# Minibinder variants against sporulation protein YabP

The target was sporulation protein YabP from an Acholeplasmataceae bacterium.

Target sequence: MNYMNPTYNPLSTQEIVLKNRSDLHITGVKKLESLNANEFFLETSLGKMHVRGNELEMKNLDLEKEVLIITGKINSIEYISKQKQEKARGFLSKLFR

Starting binder sequence: SEEERKLEKAEEVILSIAESAIDDLIEALKEGEKTEYKEEVKEEVEKQYEEFLKFVAKIYKVILKSQGLEDLVDEEVEEFEEKFDEMFEEKKNN

In silico complex, binder last:
């Protein structure tokens, strides 16, 4: 029996706060899937998330409170499907540009 | 211990990230071997490997500091870098 769906569980709430397009705080971060200076792929309580930017750095990760702080120039924050995440990772396209 | 638990979680996070990056690099090498660009792909993969190792090591430092494990940073990051190299070599041969 599933008492709670993560989407509707009060303990699965999430906040995203972006200050000055450069200081991004995300709660409900469950897993870091892949990272580089231009994009972070995360699993969160409300689904997978894709953060794009420039000169991105991880400022802090609190695993107990599930809080991630990213700094850099933020271009976009998007909830994505697994299928879209796979398409967004164009490693070979970078090699042949 | 609490310290051990925190270290184990930090290691789990960073190894997951590292394995994902290594898998991408290995896939690129295998696909490149099927093309006329295999030497160019090999050179770019080596470049990306070095850049990613530096980036991931930096991330691991942040994670360790965030968990209150600053005293362990130098030792753990060095050990991780060796493990990263081992993972890369293992997957290249499989």
């Amino acid at each position: 029996m599933n008492y709670m769906n993560p989407t509707y569980n009060p303990l699965s709430t999430q906040e995203i706060v972006l200050k000055n397009r450069s200081d991004l705080h995300i709660t409900g971060v469950k897993k870091l899937e892949s990272l580089n200076a231009n994009e972070f792929f995360l699993e969160t309580s409300l689904g997978k998330m894709h953060v794009r930017g420039n000169e991105l750095e991880m400022k802090n990760l609190d695993l107990e409170k599930e809080v991630l702080i990213i700094t850099g120039k933020i271009n976009s924050i998007e909830y994505i499907s697994k299928q879209k995440q796979e398409k967004a990772r164009g490693f070979l396209s970078k090699l042949f540009r | 211990s609490e310290e051990e638990r925190k270290l184990e979680k930090a290691e789990e996070v960073i190894l997951s990230i590292a394995e994902s990056a290594i898998d991408d690099l290995i896939e690129a090498l295998k696909e490149g071997e099927k093309t006329e660009y295999k030497e160019e792909v090999k050179e770019e993969v080596e470049k990306q490997y070095e850049e990613f190792l530096k980036f991931v090591a930096k991330i691991y430092k942040v994670i360790l500091k965030s968990q209150g494990l600053e005293d362990l940073v130098d030792e753990e990051v060095e050990e991780f870098e060796e493990k990263f190299d081992e993972m890369f070599e293992e997957k290249k041969n499989n």

All structures and binding outcomes came from computational predictions, not measurements.

## 1. S20→E and V62→F

The binder mutations S20→E and V62→F were together expected to reduce affinity sharply relative to the starting design. S20, in helix 1, had grazed target E33, S34 and R89, while V62, in helix 2, had rested against target M58 and N60. The variant could not be placed reliably on the target, so neither larger side chain could be singled out.

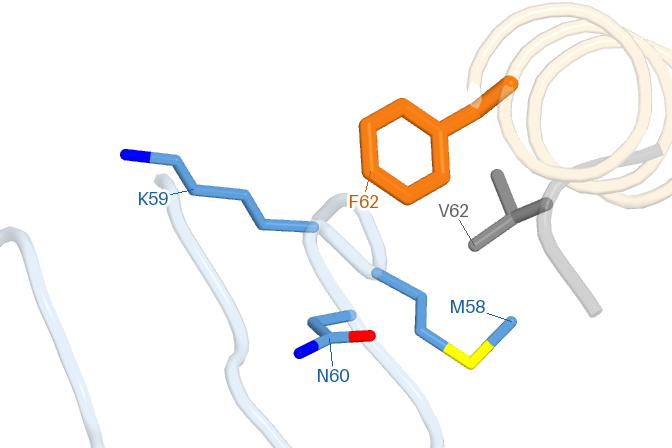
Binder V62→F beside target M58, K59 and N60, with the old side chain gray, the new one orange and target residues blue. Here and below, any dashes link polar atoms that lie close in one sampled model; the description keeps to bonds found in a majority of the models.

## 2. K58→Y

K58→Y, in helix 2, greatly underperformed the starting design in silico. The lysine had formed a salt bridge with target E57, which a neutral tyrosine cannot reproduce. Losing that pairing was a plausible cause, although no dependable bound structure emerged.

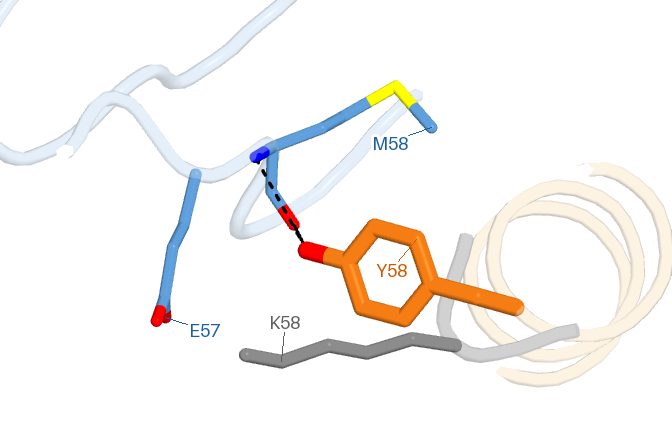
Binder K58→Y with target E57 and M58.

## 3. S66→D

Introducing S66→D into helix 2 was expected to reduce affinity. Like serine, aspartate hydrogen-bonded to target N60 and the L61 backbone, and it also packed against both residues. However, binder L25, E44 and Q67 lost contact with target F91, L95 and L63, respectively. Those losses, or the cost of partly burying a charge, may have outweighed the added packing.

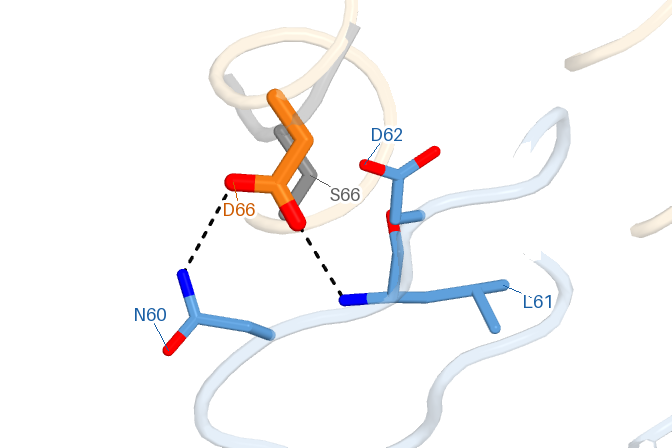
Binder S66→D near target N60, L61 and D62.

## 4. R5→V

The helix 1 mutation R5→V underperformed the starting design in silico. Arginine had paired with target E64, whereas the short, uncharged valine found no stable partner. Other contacts shifted both ways, with binder S66 losing its hydrogen bond to the target L61 backbone. The salt bridge may have helped to steady this region.

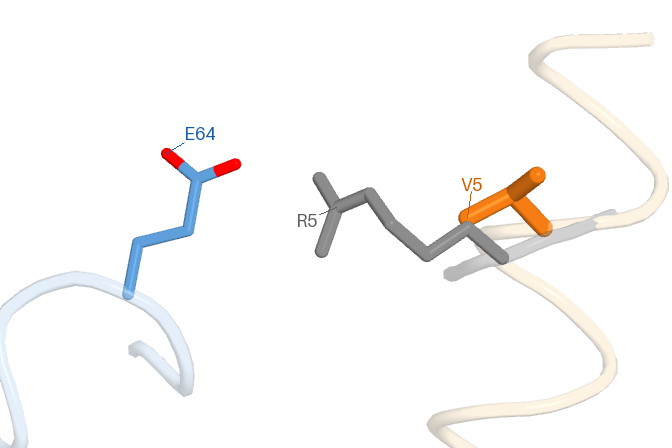
Binder R5→V with target E64.

## 5. D24→W and V41→Y

Combining D24→W with V41→Y was expected to reduce affinity. In helix 1, W24 exchanged a salt bridge to target R89 for packing against target K87, F91 and K94. In helix 2, Y41 kept target L95 and reached F91 and L92, but left F96. Binder L25, E31 and Y37 also lost contacts, suggesting that the bulky rings disturbed existing packing.

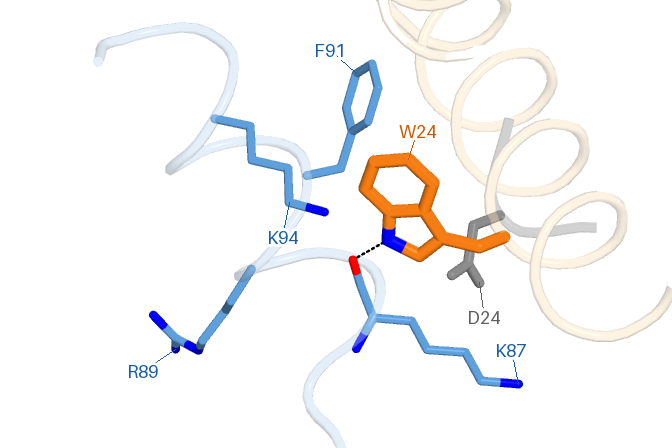
Binder D24→W among target K87, R89, F91 and K94.

## 6. I59→S

I59→S, in helix 2, greatly outperformed the starting design in silico. Isoleucine had packed against target L35 and M58. Serine only brushed them, but binder I63 gained contact with M58. Removing a hydrophobic contact is usually costly, yet here the smaller residue may have let the helix settle more favorably. This variant became the current lead.

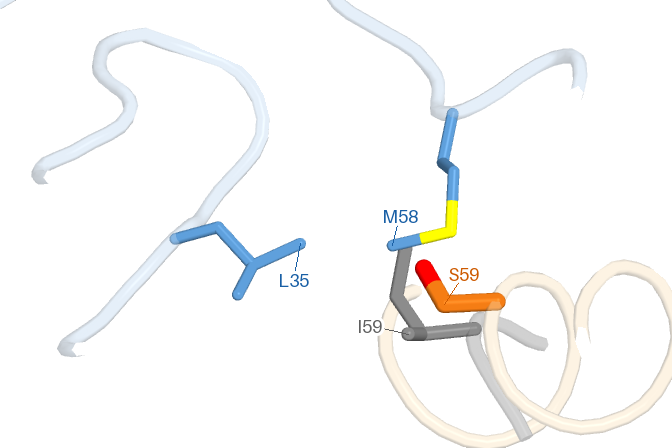
Binder I59→S facing target L35 and M58.

## 7. F55→N

Added to the current lead, F55→N was expected to reduce affinity. The phenylalanine, in helix 2, had lain across target L35, N36, A37 and F40. Asparagine offered a hydrogen bond to the target L35 backbone instead, which apparently did not compensate for the ring's broad nonpolar surface.

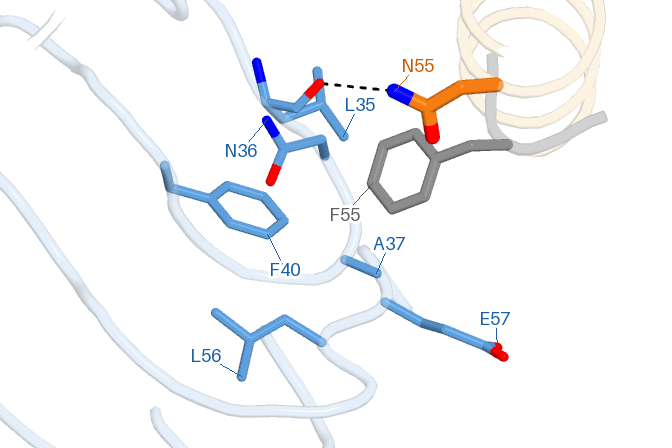
Binder F55→N with target L35, N36, A37 and F40.

## 8. F55→D

F55→D underperformed the current lead by a wide margin in silico. The ring's packing gave way to a glancing contact with target N36. Aspartate resembles asparagine in size, so its poorer result may have reflected the missing backbone hydrogen bond and a charge placed beside nonpolar residues.

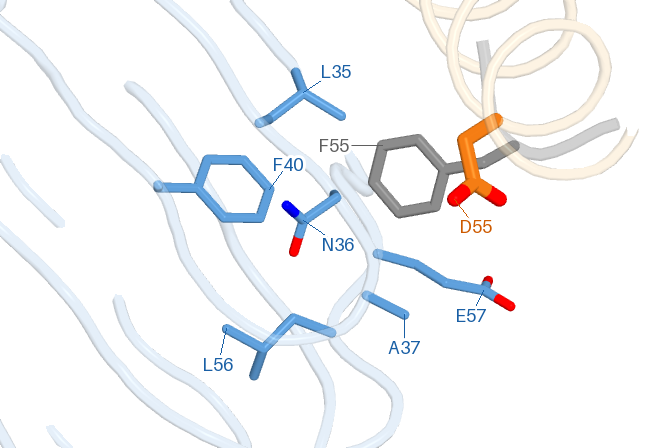
Binder F55→D beside target L35, N36, A37 and F40.

## 9. F55→V and S59→M

Together, F55→V and S59→M were expected to reduce affinity substantially. Valine scarcely reached target L35 and N36. Methionine packed against target L32 and M58, while binder I17 lost target L35. The result fitted a preference for a ring at position 55 and a small residue at 59, although their effects were not separated.

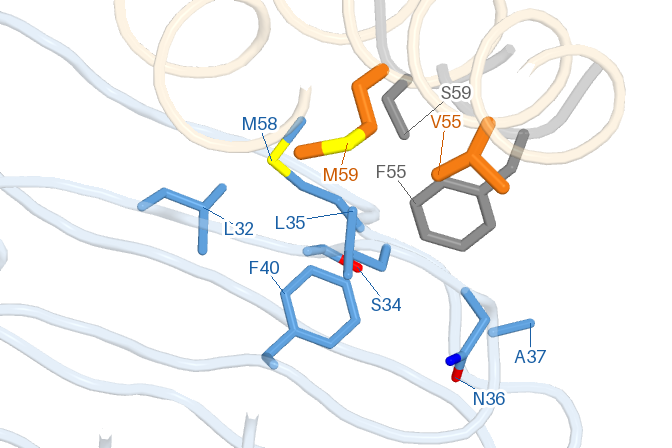
Binder F55→V and S59→M with target L32, L35, N36 and M58.

## 10. A28→W and K58→H

The variant carrying A28→W and K58→H underperformed in silico. In helix 1, W28 retained alanine's contact with target F91 and added K94, although binder V41 and Q48 lost packing on target F96 and F91. Histidine, shorter than lysine and mostly neutral, gave up the salt bridge to target E57. As in trial 2, that loss was a likely contributor.

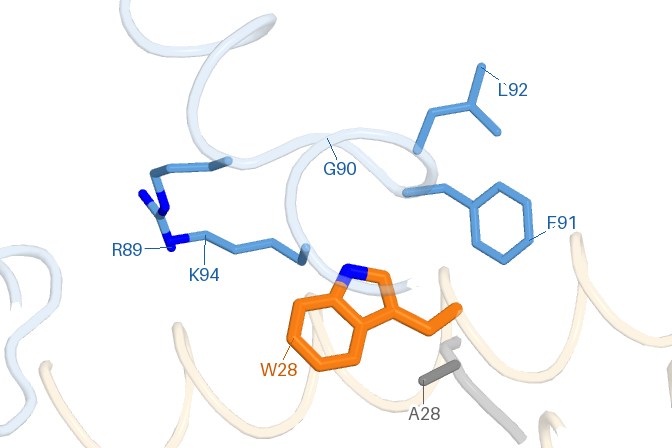
Binder A28→W near target F91, L92 and K94.

## 11. F52→D

The helix 2 mutation F52→D was expected to enhance affinity. Phenylalanine had leaned on target N36, whereas aspartate made no lasting target contact. Binder F55, about a helical turn away, gained packing against target L56, so removing one ring may have let the other fit better. F52→D joined I59→S in the current lead.

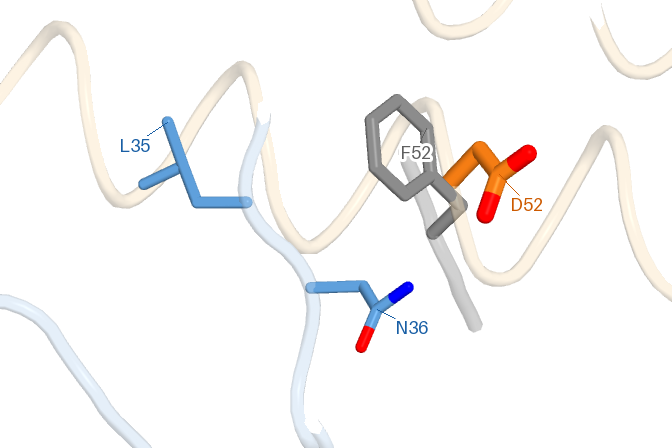
Binder F52→D with target L35 and N36.

## 12. V13→R and F55→Y

V13→R with F55→Y markedly underperformed the current lead in silico. In helix 1, V13 had packed against target L63, but arginine only skimmed that residue and the like-charged target K30 and K31. Y55 kept much of the ring packing and hydrogen-bonded to the target N36 and L56 backbones, while losing F40 and E57. Arginine seemed the likelier liability, though it was not tested alone.

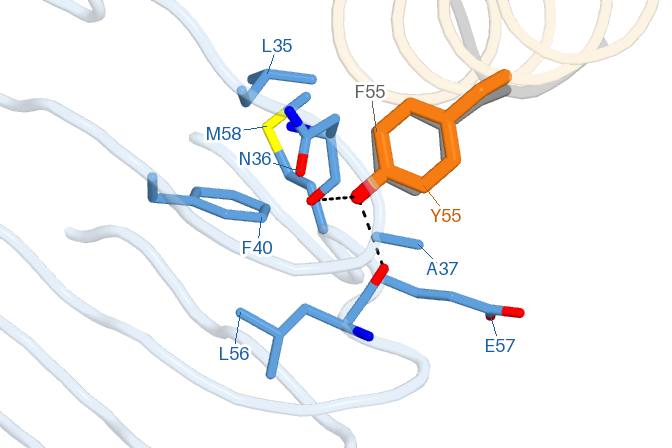
Binder F55→Y among target L35, N36, A37 and L56.

## 13. V13→M and D24→E

V13→M and D24→E were expected to leave affinity about unchanged. Methionine preserved contact with target L63 and extended to K31, L32 and L61. Glutamate kept the salt bridge that D24 made with target K87 in the current lead. Conserving hydrophobicity and charge appeared to be tolerated, but the extra packing brought no net gain, and neither mutation was retained.

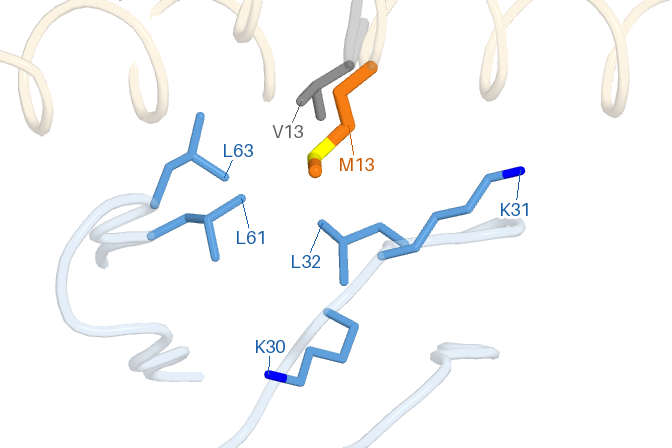
Binder V13→M with target K31, L32, L61 and L63.

## 14. K9→R and F55→W

Pairing K9→R with F55→W was expected to reduce affinity strongly. In helix 1, lysine's packing against target L63 dwindled to faint arginine contacts with L63 and E64, and binder E2 approached the similarly charged target E64. Tryptophan still covered target L35, N36, A37 and F40, but traded packing on L56 and E57 for a hydrogen bond to the L56 backbone. Either mutation could have been responsible.

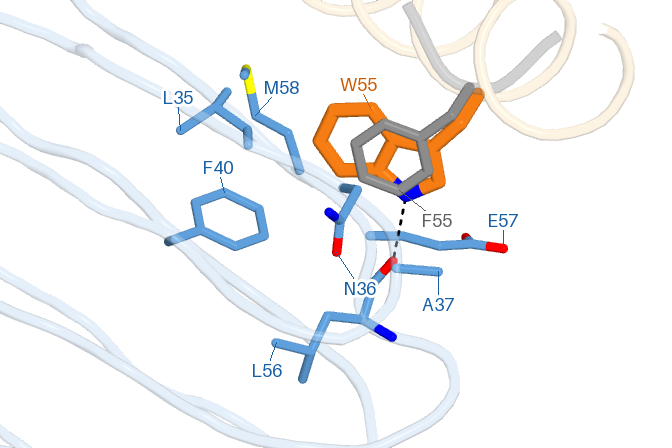
Binder F55→W beside target L35, F40, L56 and E57.

## 15. S20→N and V56→L

S20→N with V56→L outperformed the current lead in silico. Where serine had made only marginal contacts, N20 hydrogen-bonded to the target E33 backbone. In helix 2, binder L56 just reached target L35, whereas valine had lacked a stable partner. Either gain may have helped, even as binder E44 lost target L95 and binder E2 neared target E64. Both mutations were carried forward.

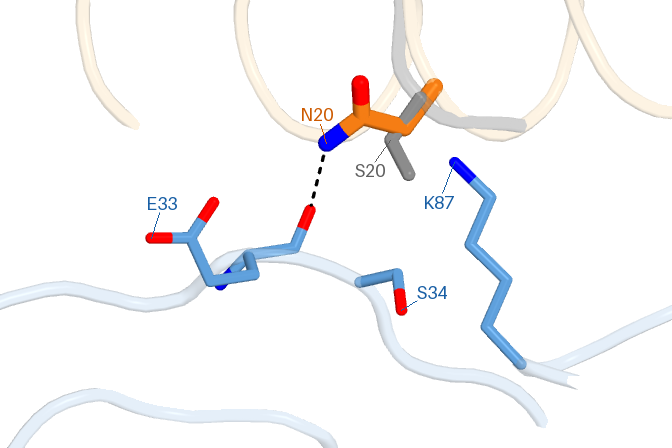
Binder S20→N near target E33, S34 and K87.

## 16. Q67→M

Q67→M, in helix 2, performed about as well as the current lead in silico. Both side chains packed against target L63, suggesting that reach mattered more than polarity here. A salt bridge appeared between binder D24 and target R89 without evident benefit, and glutamine was kept.

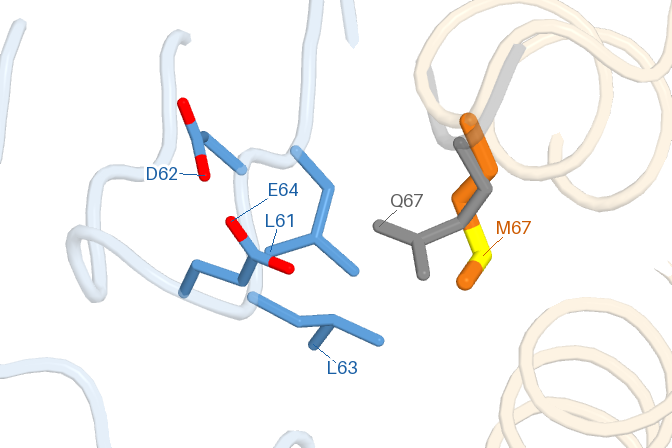
Binder Q67→M with target L61, D62, L63 and E64.

## 17. E11→R and F55→Y

E11→R combined with F55→Y was expected to have little effect on affinity. Position 11, in helix 1, engaged the target with neither side chain. Y55 again gained hydrogen bonds to the target N36 and L56 backbones while giving up F40 and E57. This apparent tolerance of tyrosine pointed toward V13→R as the problem in trial 12, although the backgrounds differed. The pair was not adopted.

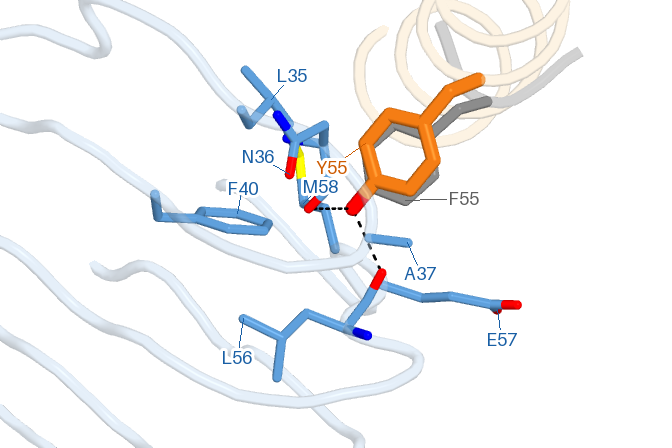
Binder F55→Y facing target N36, F40, L56 and E57.

## Final design

The best design came from trial 15 and carried S20→N, F52→D, V56→L and I59→S. It greatly outperformed the starting design in silico, and its interface was predicted with confidence.

Final binder sequence: SEEERKLEKAEEVILSIAENAIDDLIEALKEGEKTEYKEEVKEEVEKQYEEDLKFLAKSYKVILKSQGLEDLVDEEVEEFEEKFDEMFEEKKNN

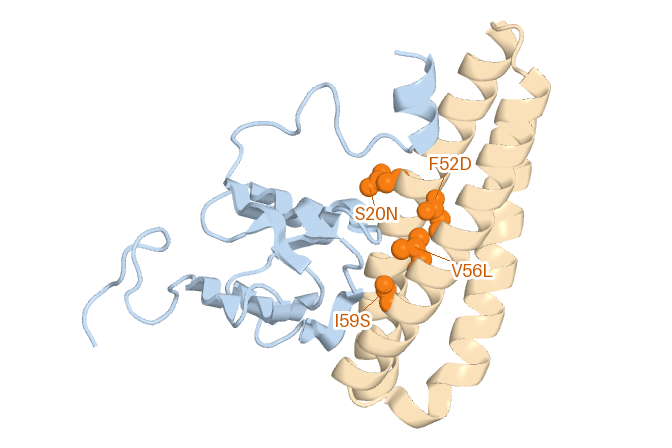
The whole final complex, with the target pale blue, the binder pale orange and side chains that differ from the start as orange spheres.

## What the predictions favored

The modelled interface rested largely on binder helix 2. Position 55 favored phenylalanine across target L35, N36, A37, F40, L56 and E57, with tyrosine apparently tolerated. Binder K58 supplied a positive partner for target E57, while binder V62 and I63 provided aliphatic packing along target M58 to L61. The small, neutral binder S66 hydrogen-bonded to target N60 and L61.

From helix 1, K9 and the hydrophobic V13 covered target L63, and binder I17 met target L32 and L35. Binder Y37 and E44 added packing against target F96 and F91, respectively.

More contact was not always better: the predictions preferred serine to isoleucine at binder position 59, and aspartate to phenylalanine at 52. They also favored a hydrogen-bonding asparagine at 20 together with leucine at 56. They disfavored small replacements for binder F55, aspartate at 66 and valine in place of R5, as well as variants that lost K58. Evidence from paired mutations further cautioned against arginine at 13 and added aromatic bulk at 24, 28, 41, 55 or 62.